# Fitting an antibody to a Streptomyces SRPBCC family protein

The antibody Fv covered a mixed surface on its target, an SRPBCC family protein from Streptomyces. Strands, loops and a helix presented a patch rich in isoleucine and leucine, bordered by positively charged arginines.

Target sequence: MSKTVSESIEIQAPPKAVYDAVTNVADMGRWSPECTGAAVESPAVRVGMRFTGHNNSAKGRPWNTNCTVTQADDARRFTFDVARIGLSIATWSYAFEPIGDGRATKVTETWTDSRGSIMHFIGPRVSGVHDRATHNRQTMKVTLQRLKEALESPGRSTA

Starting antibody: VH: EVQLVQSGAEVKKPGSSVKVSCKASGGSFSDDVFSWVRQAPGQGLEWMGGIFSFLGVINYAQKFQGRVTITADESTSTAYMELSSLRSEDTAVYYCARDTMTGILDSHSWGQGTLVTVSS VL: NFMLTQPHSVSESPGKTVTISCTRSSGSFGGKNVYWYQQRPGSAPTTVIYRDNERPSGVPDRFSGSIDSSSNSASLTISGLKTEDEADYYCQSLDKSTINFVFGGGTKLTVL

Here is the predicted structure of the unmutated complex.
Amino acid sequence: MSKTVSESIEIQAPPKAVYDAVTNVADMGRWSPECTGAAVESPAVRVGMRFTGHNNSAKGRPWNTNCTVTQADDARRFTFDVARIGLSIATWSYAFEPIGDGRATKVTETWTDSRGSIMHFIGPRVSGVHDRATHNRQTMKVTLQRLKEALESPGRSTA
Amino acid sequence: EVQLVQSGAEVKKPGSSVKVSCKASGGSFSDDVFSWVRQAPGQGLEWMGGIFSFLGVINYAQKFQGRVTITADESTSTAYMELSSLRSEDTAVYYCARDTMTGILDSHSWGQGTLVTVSS
Amino acid sequence: NFMLTQPHSVSESPGKTVTISCTRSSGSFGGKNVYWYQQRPGSAPTTVIYRDNERPSGVPDRFSGSIDSSSNSASLTISGLKTEDEADYYCQSLDKSTINFVFGGGTKLTVL
């Protein structure tokens, strides 16, 4: 059974502005505690767009992921699949819901663990499989808060 | 970079077992793939199995299923491969290799090899 | 698992270009999971190409990798061939259906 974690935040910015910030994946390092940046194949945000996510582990070791956009509904949804060595390991999804007259947005960030479907084909499991759900919930809260701060205070830069 | 240092050469009798160690100095293999690969004299490289840490599983090539056991000790940063019911055709150099999320095994990610000779 | 088939040997003169093929028997290549290794006699292998066409730090740019979908093959190309390139070369890829790595049979490159 795949694990799914969702976190939400209200941002005082229109859905399009929030969507544009999130879909600019080259800037993902401004929001995500683990991501340091990304290399994109194309400037256009569309289904099938690929990008390479650049990340650091807790021990400072760099690692990369292969990402593919699977949903790019302008101002509504942005979803991408994450893979390592060609195997899908996670899905990230962002939903943007207008609040009131559309000057604010409820952003929901969802992470889904895709590793369970791979495991249907493989042998004995390693004891103590790491549970990413608790860790990711915390980093997702940080990501959403950083996004909120940047969009509500445009002249402010956060590390 | 992580360097992989393997245990020394062994001479074993048919029917016995061998356990080869691979110590990852200067790092850990918590998020890596570690593979065991062997090479019989004059032959090519053959994948035996590996630890897919990012998936939390160990997997083996069908040829070795039931005879090979791969384990790891995170506290010592050491992986092990044990091959049982040894036969003369198991005479080979056994390599450990680190396969990162980038999917490469560079020269610093291969162990030096462990010669296992199976003879009566 | 699928099989990866390589020519047993190839040869070429210094300064020329050689291409070593790696043909997949079933399913298609994809997902940046083709790797190439160089092995000199008596030594452990070293990586010369990863993720289909990328070079590790320190590998000369005369080494390149490519995928040809129409023939379902991967290729290692070595231009400006040098005598030190004489070695055995192996391709490798992941079989996603079994989560097994598969090696090609290896190609002996002779530089004449």
């Amino acid at each position: 059974m795949s694990k799914t974690v969702s976190e939400s935040i209200e941002i005082q910015a229109p859905p399009k502005a929030v969507y544009d910030a999130v879909t600019n994946v080259a800037d993902m390092g401004r929001w995500s505690p683990e991501c340091t940046g990304a290399a994109v194949e194309s400037p256009a945000v569309r289904v099938g767009m690929r990008f390479t996510g650049h990340n650091n582990s807790a021990k400072g070791r760099p690692w990369n992921t292969n990402c593919t956009v699977t949903q790019a509904d302008d101002a509504r949804r942005f979803t991408f699949d994450v893979a390592r060595i060609g195997l899908s390991i996670a899905t990230w999804s962002y939903a943007f819901e207008p609040i009131g007259d559309g000057r604010a947005t409820k952003v929901t960030e969802t992470w889904t663990d895709s590793r369970g479907s791979i495991m249907h084909f493989i042998g004995p499991r390693v004891s103590g499989v790491h549970d990413r759900a608790t860790h990711n919930r915390q980093t997702m809260k940080v990501t959403l808060q950083r996004l909120k701060e940047a969009l509500e205070s445009p002249g402010r830069s956060t590390a | 970079e992580v360097q992989l240092v393997q245990s020394g050469a062994e001479v074993k009798k048919p029917g016995s077992s061998v356990k080869v160690s691979c110590k990852a100095s200067g790092g850990s293999f918590s998020d890596d793939v570690f593979s065991w690969v062997r090479q019989a004299p004059g032959q090519g490289l053959e994948w035996m199995g590996g630890i897919f840490s990012f998936l939390g599983v160990i997997n083996y090539a069908q040829k070795f299923q039931g005879r090979v056991t791969i384990t790891a000790d995170e506290s010592t940063s050491t992986a092990y491969m044990e091959l049982s019911s040894l036969r003369s055709e198991d005479t080979a150099v056994y390599y450990c290799a680190r396969d990162t999320m980038t999917g490469i095994l560079d020269s610093h990610s291969w162990g030096q090899g462990t010669l296992v000779t199976v003879s009566s | 698992n699928f099989m990866l088939t390589q020519p047993h040997s190839v040869s070429e003169s210094p300064g020329k270009t050689v291409t070593i093929s790696c043909t997949r028997s079933s399913g298609s290549f994809g997902g940046k999971n083709v790797y190439w290794y160089q092995q000199r006699p008596g030594s452990a292998p070293t990586t010369v190409i990863y993720r289909d066409n990328e070079r590790p730090s320190g590998v000369p740019d005369r080494f390149s990798g490519s995928i040809d979908s129409s023939s379902n093959s991967a290729s290692l190309t070595i231009s400006g061939l040098k005598t030190e390139d004489e070695a055995d070369y192996y391709c490798q890829s992941l079989d996603k259906s079994t989560i097994n790595f598969v090696f090609g049979g290896g190609t002996k490159l002779t530089v004449l």

All structures and binding outcomes here were computed, with none measured by experiment. Antibody residues are labelled heavy or light and numbered sequentially along each chain.

Initially, heavy F54 lay against target R84, I85, L87 and I89, while light L94 and I99 covered overlapping hydrophobic ground. Each variant was built from and compared with the baseline, the best design up to that point.

## 1. Heavy positions 58 and 101, light position 31

Together, I to T at heavy position 58, M to F at heavy position 101 and G to S at light position 31 decreased predicted affinity. Heavy I58 had made a backbone hydrogen bond with target P124, heavy M101 had rested on target R84, and light G31 had grazed target I85 and G86. The variant could not be placed reliably, so its contacts offered no explanation, and the baseline stood.

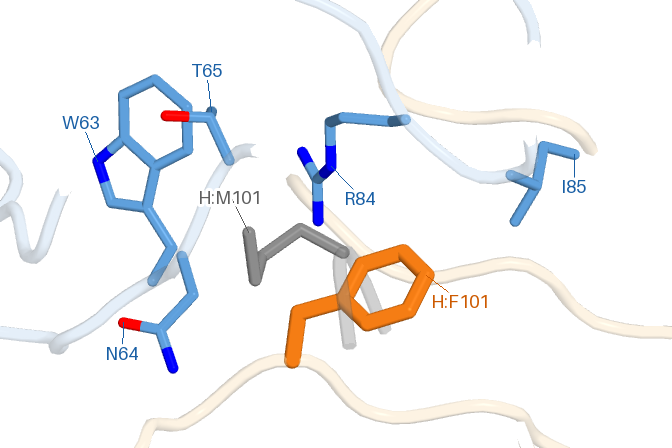
M to F at heavy position 101 is shown with the old side chain gray, the new one orange, and target residues including W63 and R84 blue. Dashes in these pictures mark polar contacts in a single prediction; a bond that most other predictions lack is treated as absent in the text.

## 2. Heavy position 101

Once M to Q at heavy position 101 was introduced, the antibody became a tighter predicted binder. This CDR-H3 residue exchanged packing against target R84 for a backbone-to-backbone hydrogen bond with target N64. Heavy D31 also gained contact with target W63, while heavy N59 lost its packing on target I122. Since the new bond used main-chain atoms, glutamine may have helped by letting the loop settle beside the target strand. This variant became the baseline.

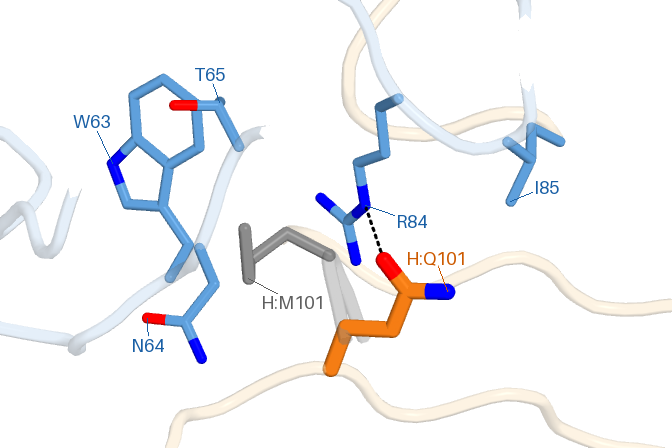
M to Q at heavy position 101 is shown near target W63, N64 and R84.

## 3. Light position 31

By the model's reckoning, G to S at light position 31 gave a weaker binder than the baseline. The CDR-L1 glycine had formed a backbone hydrogen bond with target G86, which serine only brushed. Light N33 also lost its bond to the backbone of target I85, suggesting a looser fit between the loops. Glycine was retained.

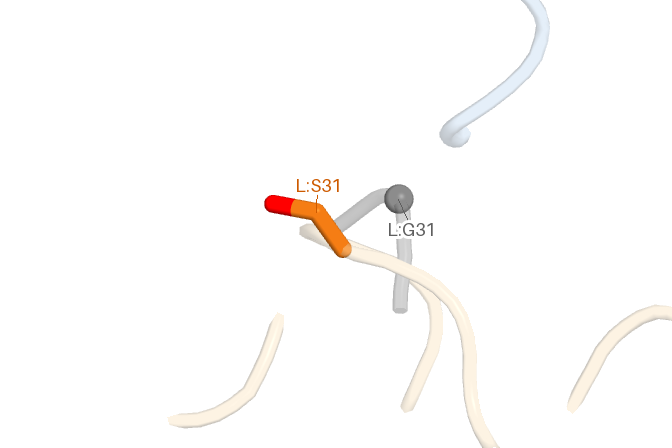
G to S at light position 31 is shown with the old antibody overlaid on the new pose.

## 4. Heavy position 102

For T to E at heavy position 102, the predicted change in binding was negligible. Threonine in CDR-H3 had packed against target P62, whereas glutamate merely skimmed target R61, P62 and W63. Placing an acid near an arginine did not guarantee a salt bridge, and the baseline was unchanged.

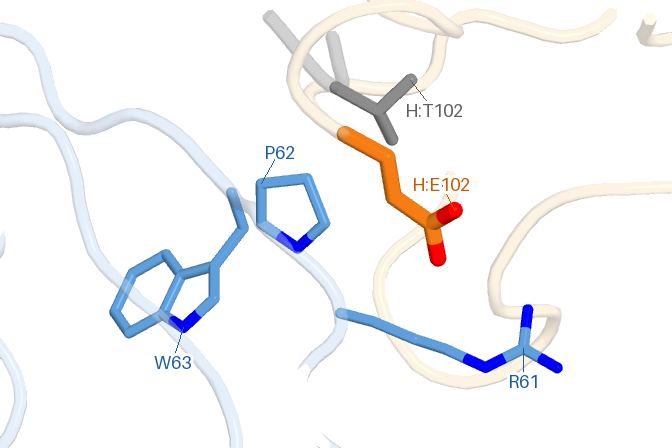
T to E at heavy position 102 is shown beside target R61, P62 and W63.

## 5. Heavy position 57, light positions 31 and 96

Combining V to E at heavy position 57, G to D at light position 31 and K to E at light position 96 lowered computed affinity. Heavy E57 and light D31 formed salt bridges with target R115 and R50, respectively, while light E96 kept contact with target L87 but not G86. However, the pose shifted, separating heavy L55 from target I118 and breaking the bond between heavy Q101 and target N64. Those losses may have outweighed the new charge pairs, and none of the substitutions was kept.

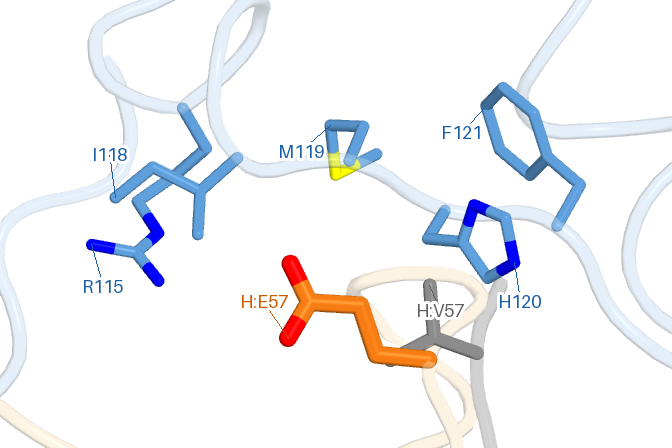
V to E at heavy position 57 is shown near target R115, I118 and M119.

## 6. Heavy position 55

With L to H at heavy position 55, the antibody became a weaker binder in the model. The CDR-H2 leucine had lain against target R115 and I118 in the helix. Histidine instead bonded to the backbone of target R84 and contacted target I85, L87 and I89, while heavy F54 lost its hold on target I85. The polar ring apparently competed with its neighbour for the hydrophobic patch. Leucine stayed.

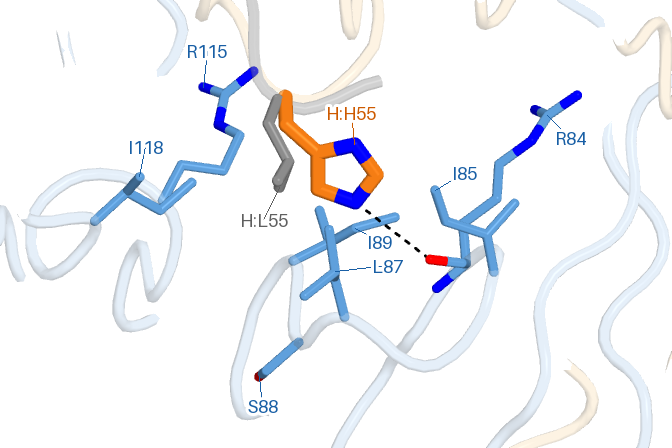
L to H at heavy position 55 is shown among target R84, I85, R115 and I118.

## 7. Heavy positions 58 and 102, light position 32

The variant carrying I to T at heavy position 58, T to D at heavy position 102 and K to W at light position 32 was modelled as a stronger binder than the baseline. In a shifted pose, light W32 preserved lysine's contact with target N66, added packing against target R50 and hydrogen-bonded to target T68. Heavy D102 formed a salt bridge with target R61, as did light D52 with target R50. Heavy T58 made no consistent contact.

Tryptophan's broad ring and the charge pairs plausibly suited these arginine-bearing strands, although no substitution could be credited alone. All three entered the baseline.

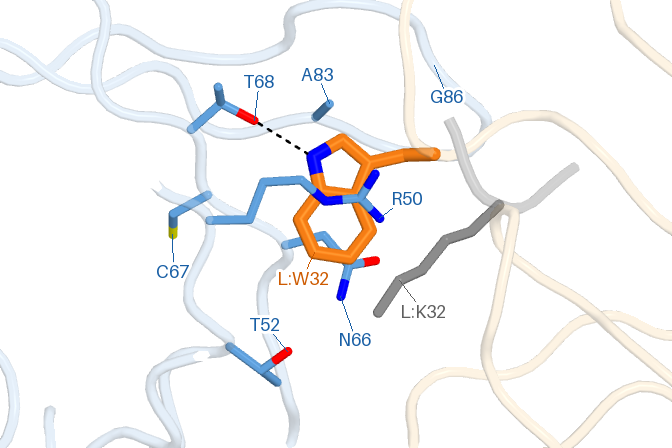
K to W at light position 32 is shown with target R50, N66 and T68.

## 8. Light position 32

For W to Y at light position 32, the predicted change in binding was a decrease. Tyrosine still covered target R50 and N66 but bonded to the backbone of target C67 instead of to T68. Elsewhere, heavy D106 lost its bond to target N64, and light F101 left target I85. An aromatic ring alone seemed insufficient, and tryptophan remained.

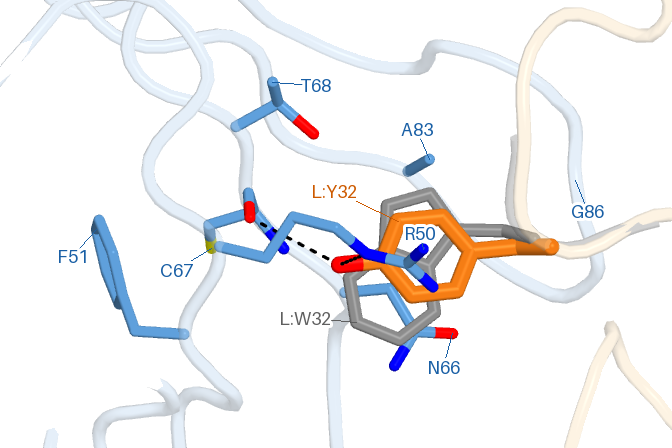
W to Y at light position 32 is shown with target R50, N66, C67 and T68.

## 9. Heavy position 99

Within CDR-H3, D to F at heavy position 99 sharply decreased predicted affinity. Aspartate had held target R84 through both a salt bridge and a backbone hydrogen bond. The variant had no trustworthy pose, but replacing the arginine's charged partner with a bulky, neutral ring was a likely cause. The baseline kept aspartate.

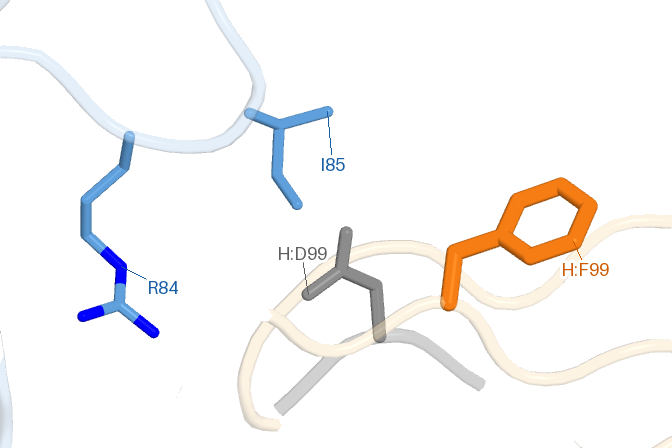
D to F at heavy position 99 is shown beside target R84 and I85.

## 10. Heavy position 59

After N to D at heavy position 59, the antibody was expected to bind more weakly. The CDR-H2 asparagine had scarcely reached target I122, and aspartate found no stable partner. The contacts did not explain the decline, and the substitution was dropped.

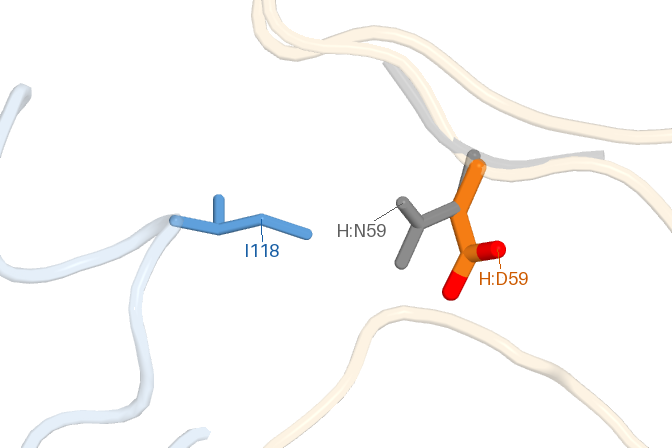
N to D at heavy position 59 is shown near target I118, with the old antibody overlaid on the new pose.

## 11. Heavy position 55

The model judged L to T at heavy position 55 weaker in binding than the baseline. Leucine had spanned target R115, I118 and M119, whereas threonine met target F121 in a shifted pose. Heavy F54 also lost its packing against target R84 and I85. As with histidine, a more polar replacement seemed to unsettle both CDR-H2 residues, so leucine was kept.

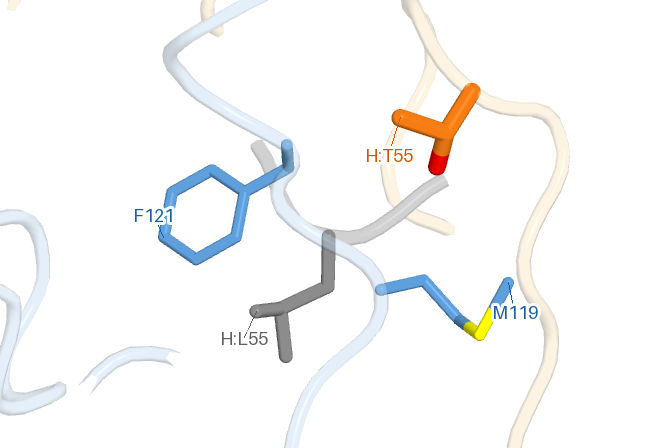
L to T at heavy position 55 is shown near target M119 and F121, with the old antibody overlaid on the new pose.

## 12. Light position 33

For N to Y at light position 33, the computed change in binding was a large decrease. Tyrosine retained asparagine's contact with target G86, added target I85 and hydrogen-bonded to target N66. However, heavy D99 lost its salt bridge and hydrogen bond to target R84, and heavy Q101 lost its packing there. The larger CDR-L1 residue apparently gained local contacts at the expense of more valuable ones in CDR-H3. The baseline stood.

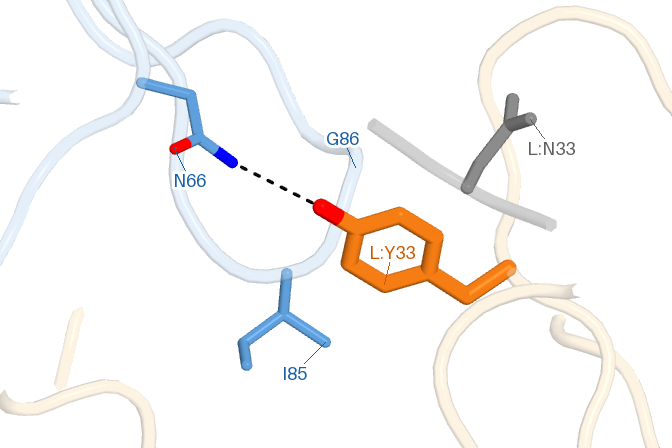
N to Y at light position 33 is shown with target N66, I85 and G86.

## 13. Light position 94

Within CDR-L3, L to I at light position 94 increased predicted affinity. Both isomers packed against target I85 and L87, so the benefit may have been indirect, with branching nearer the backbone adjusting the fit. Heavy D99 gained packing on target I85, heavy F54 gained a backbone hydrogen bond to target R115, and heavy Q101 traded a bond to target N66 for one to the backbone of target N64. Although heavy D106 and light K96 lost hydrogen bonds, this variant became the baseline.

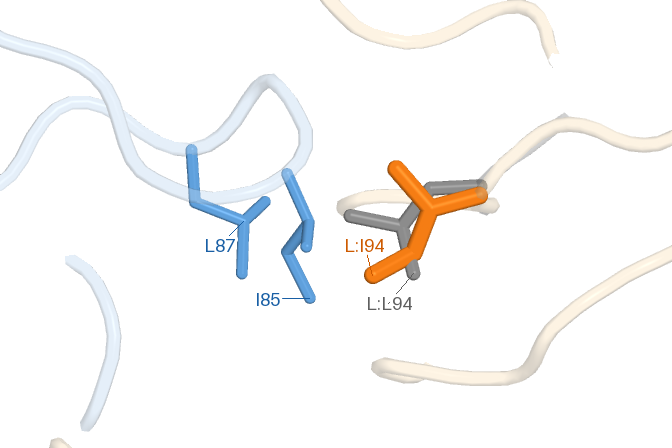
L to I at light position 94 is shown against target I85 and L87.

## 14. Light position 31

Once G to N at light position 31 was introduced, predicted binding was neither clearly tighter nor weaker. Asparagine reached target T68 and light W32 gained target F51, but heavy Q101 lost a bond to the backbone of target N64. Glycine had already stopped bonding to target G86, perhaps making it easier to replace than in variant 3. The baseline was retained.

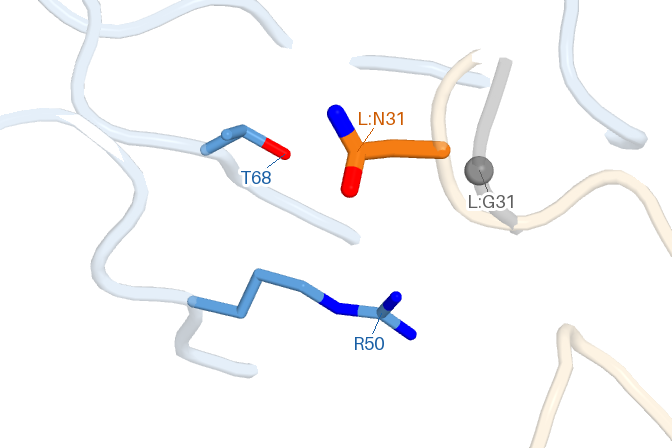
G to N at light position 31 is shown near target R50 and T68.

## The final design and what the predictions favored

Variant 13 was the best overall, with far stronger predicted binding than the start. It carried I to T at heavy position 58, M to Q at heavy position 101, T to D at heavy position 102, K to W at light position 32 and L to I at light position 94.

Final antibody: VH: EVQLVQSGAEVKKPGSSVKVSCKASGGSFSDDVFSWVRQAPGQGLEWMGGIFSFLGVTNYAQKFQGRVTITADESTSTAYMELSSLRSEDTAVYYCARDTQDGILDSHSWGQGTLVTVSS VL: NFMLTQPHSVSESPGKTVTISCTRSSGSFGGWNVYWYQQRPGSAPTTVIYRDNERPSGVPDRFSGSIDSSSNSASLTISGLKTEDEADYYCQSIDKSTINFVFGGGTKLTVL

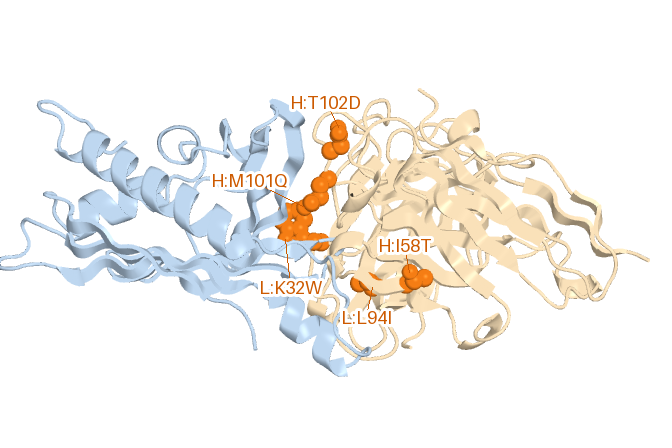
The final complex is shown with the target pale blue, the antibody pale orange and the substituted side chains as orange spheres.

The predictions favored hydrophobic cover over target I85, L87 and the nearby helix, supplied by aromatic heavy F52, heavy F54 and light F101, and by aliphatic heavy L55, light I94 and light I99. Beside this patch, they favored an acid at heavy position 99 for target R84, glutamine at heavy position 101 alongside target N64, and tryptophan at light position 32 across target R50, N66 and T68. Support for heavy T58 and D102 was less clear, since neither was tested alone or held a steady contact in the final complex.

The predictions argued against polar replacements for heavy L55, bulky rings at heavy position 99 or light position 33, and adding acids simply because the target displayed arginines. New contacts tended to help predicted binding only when the hydrophobic packing and the grip of CDR-H3 survived.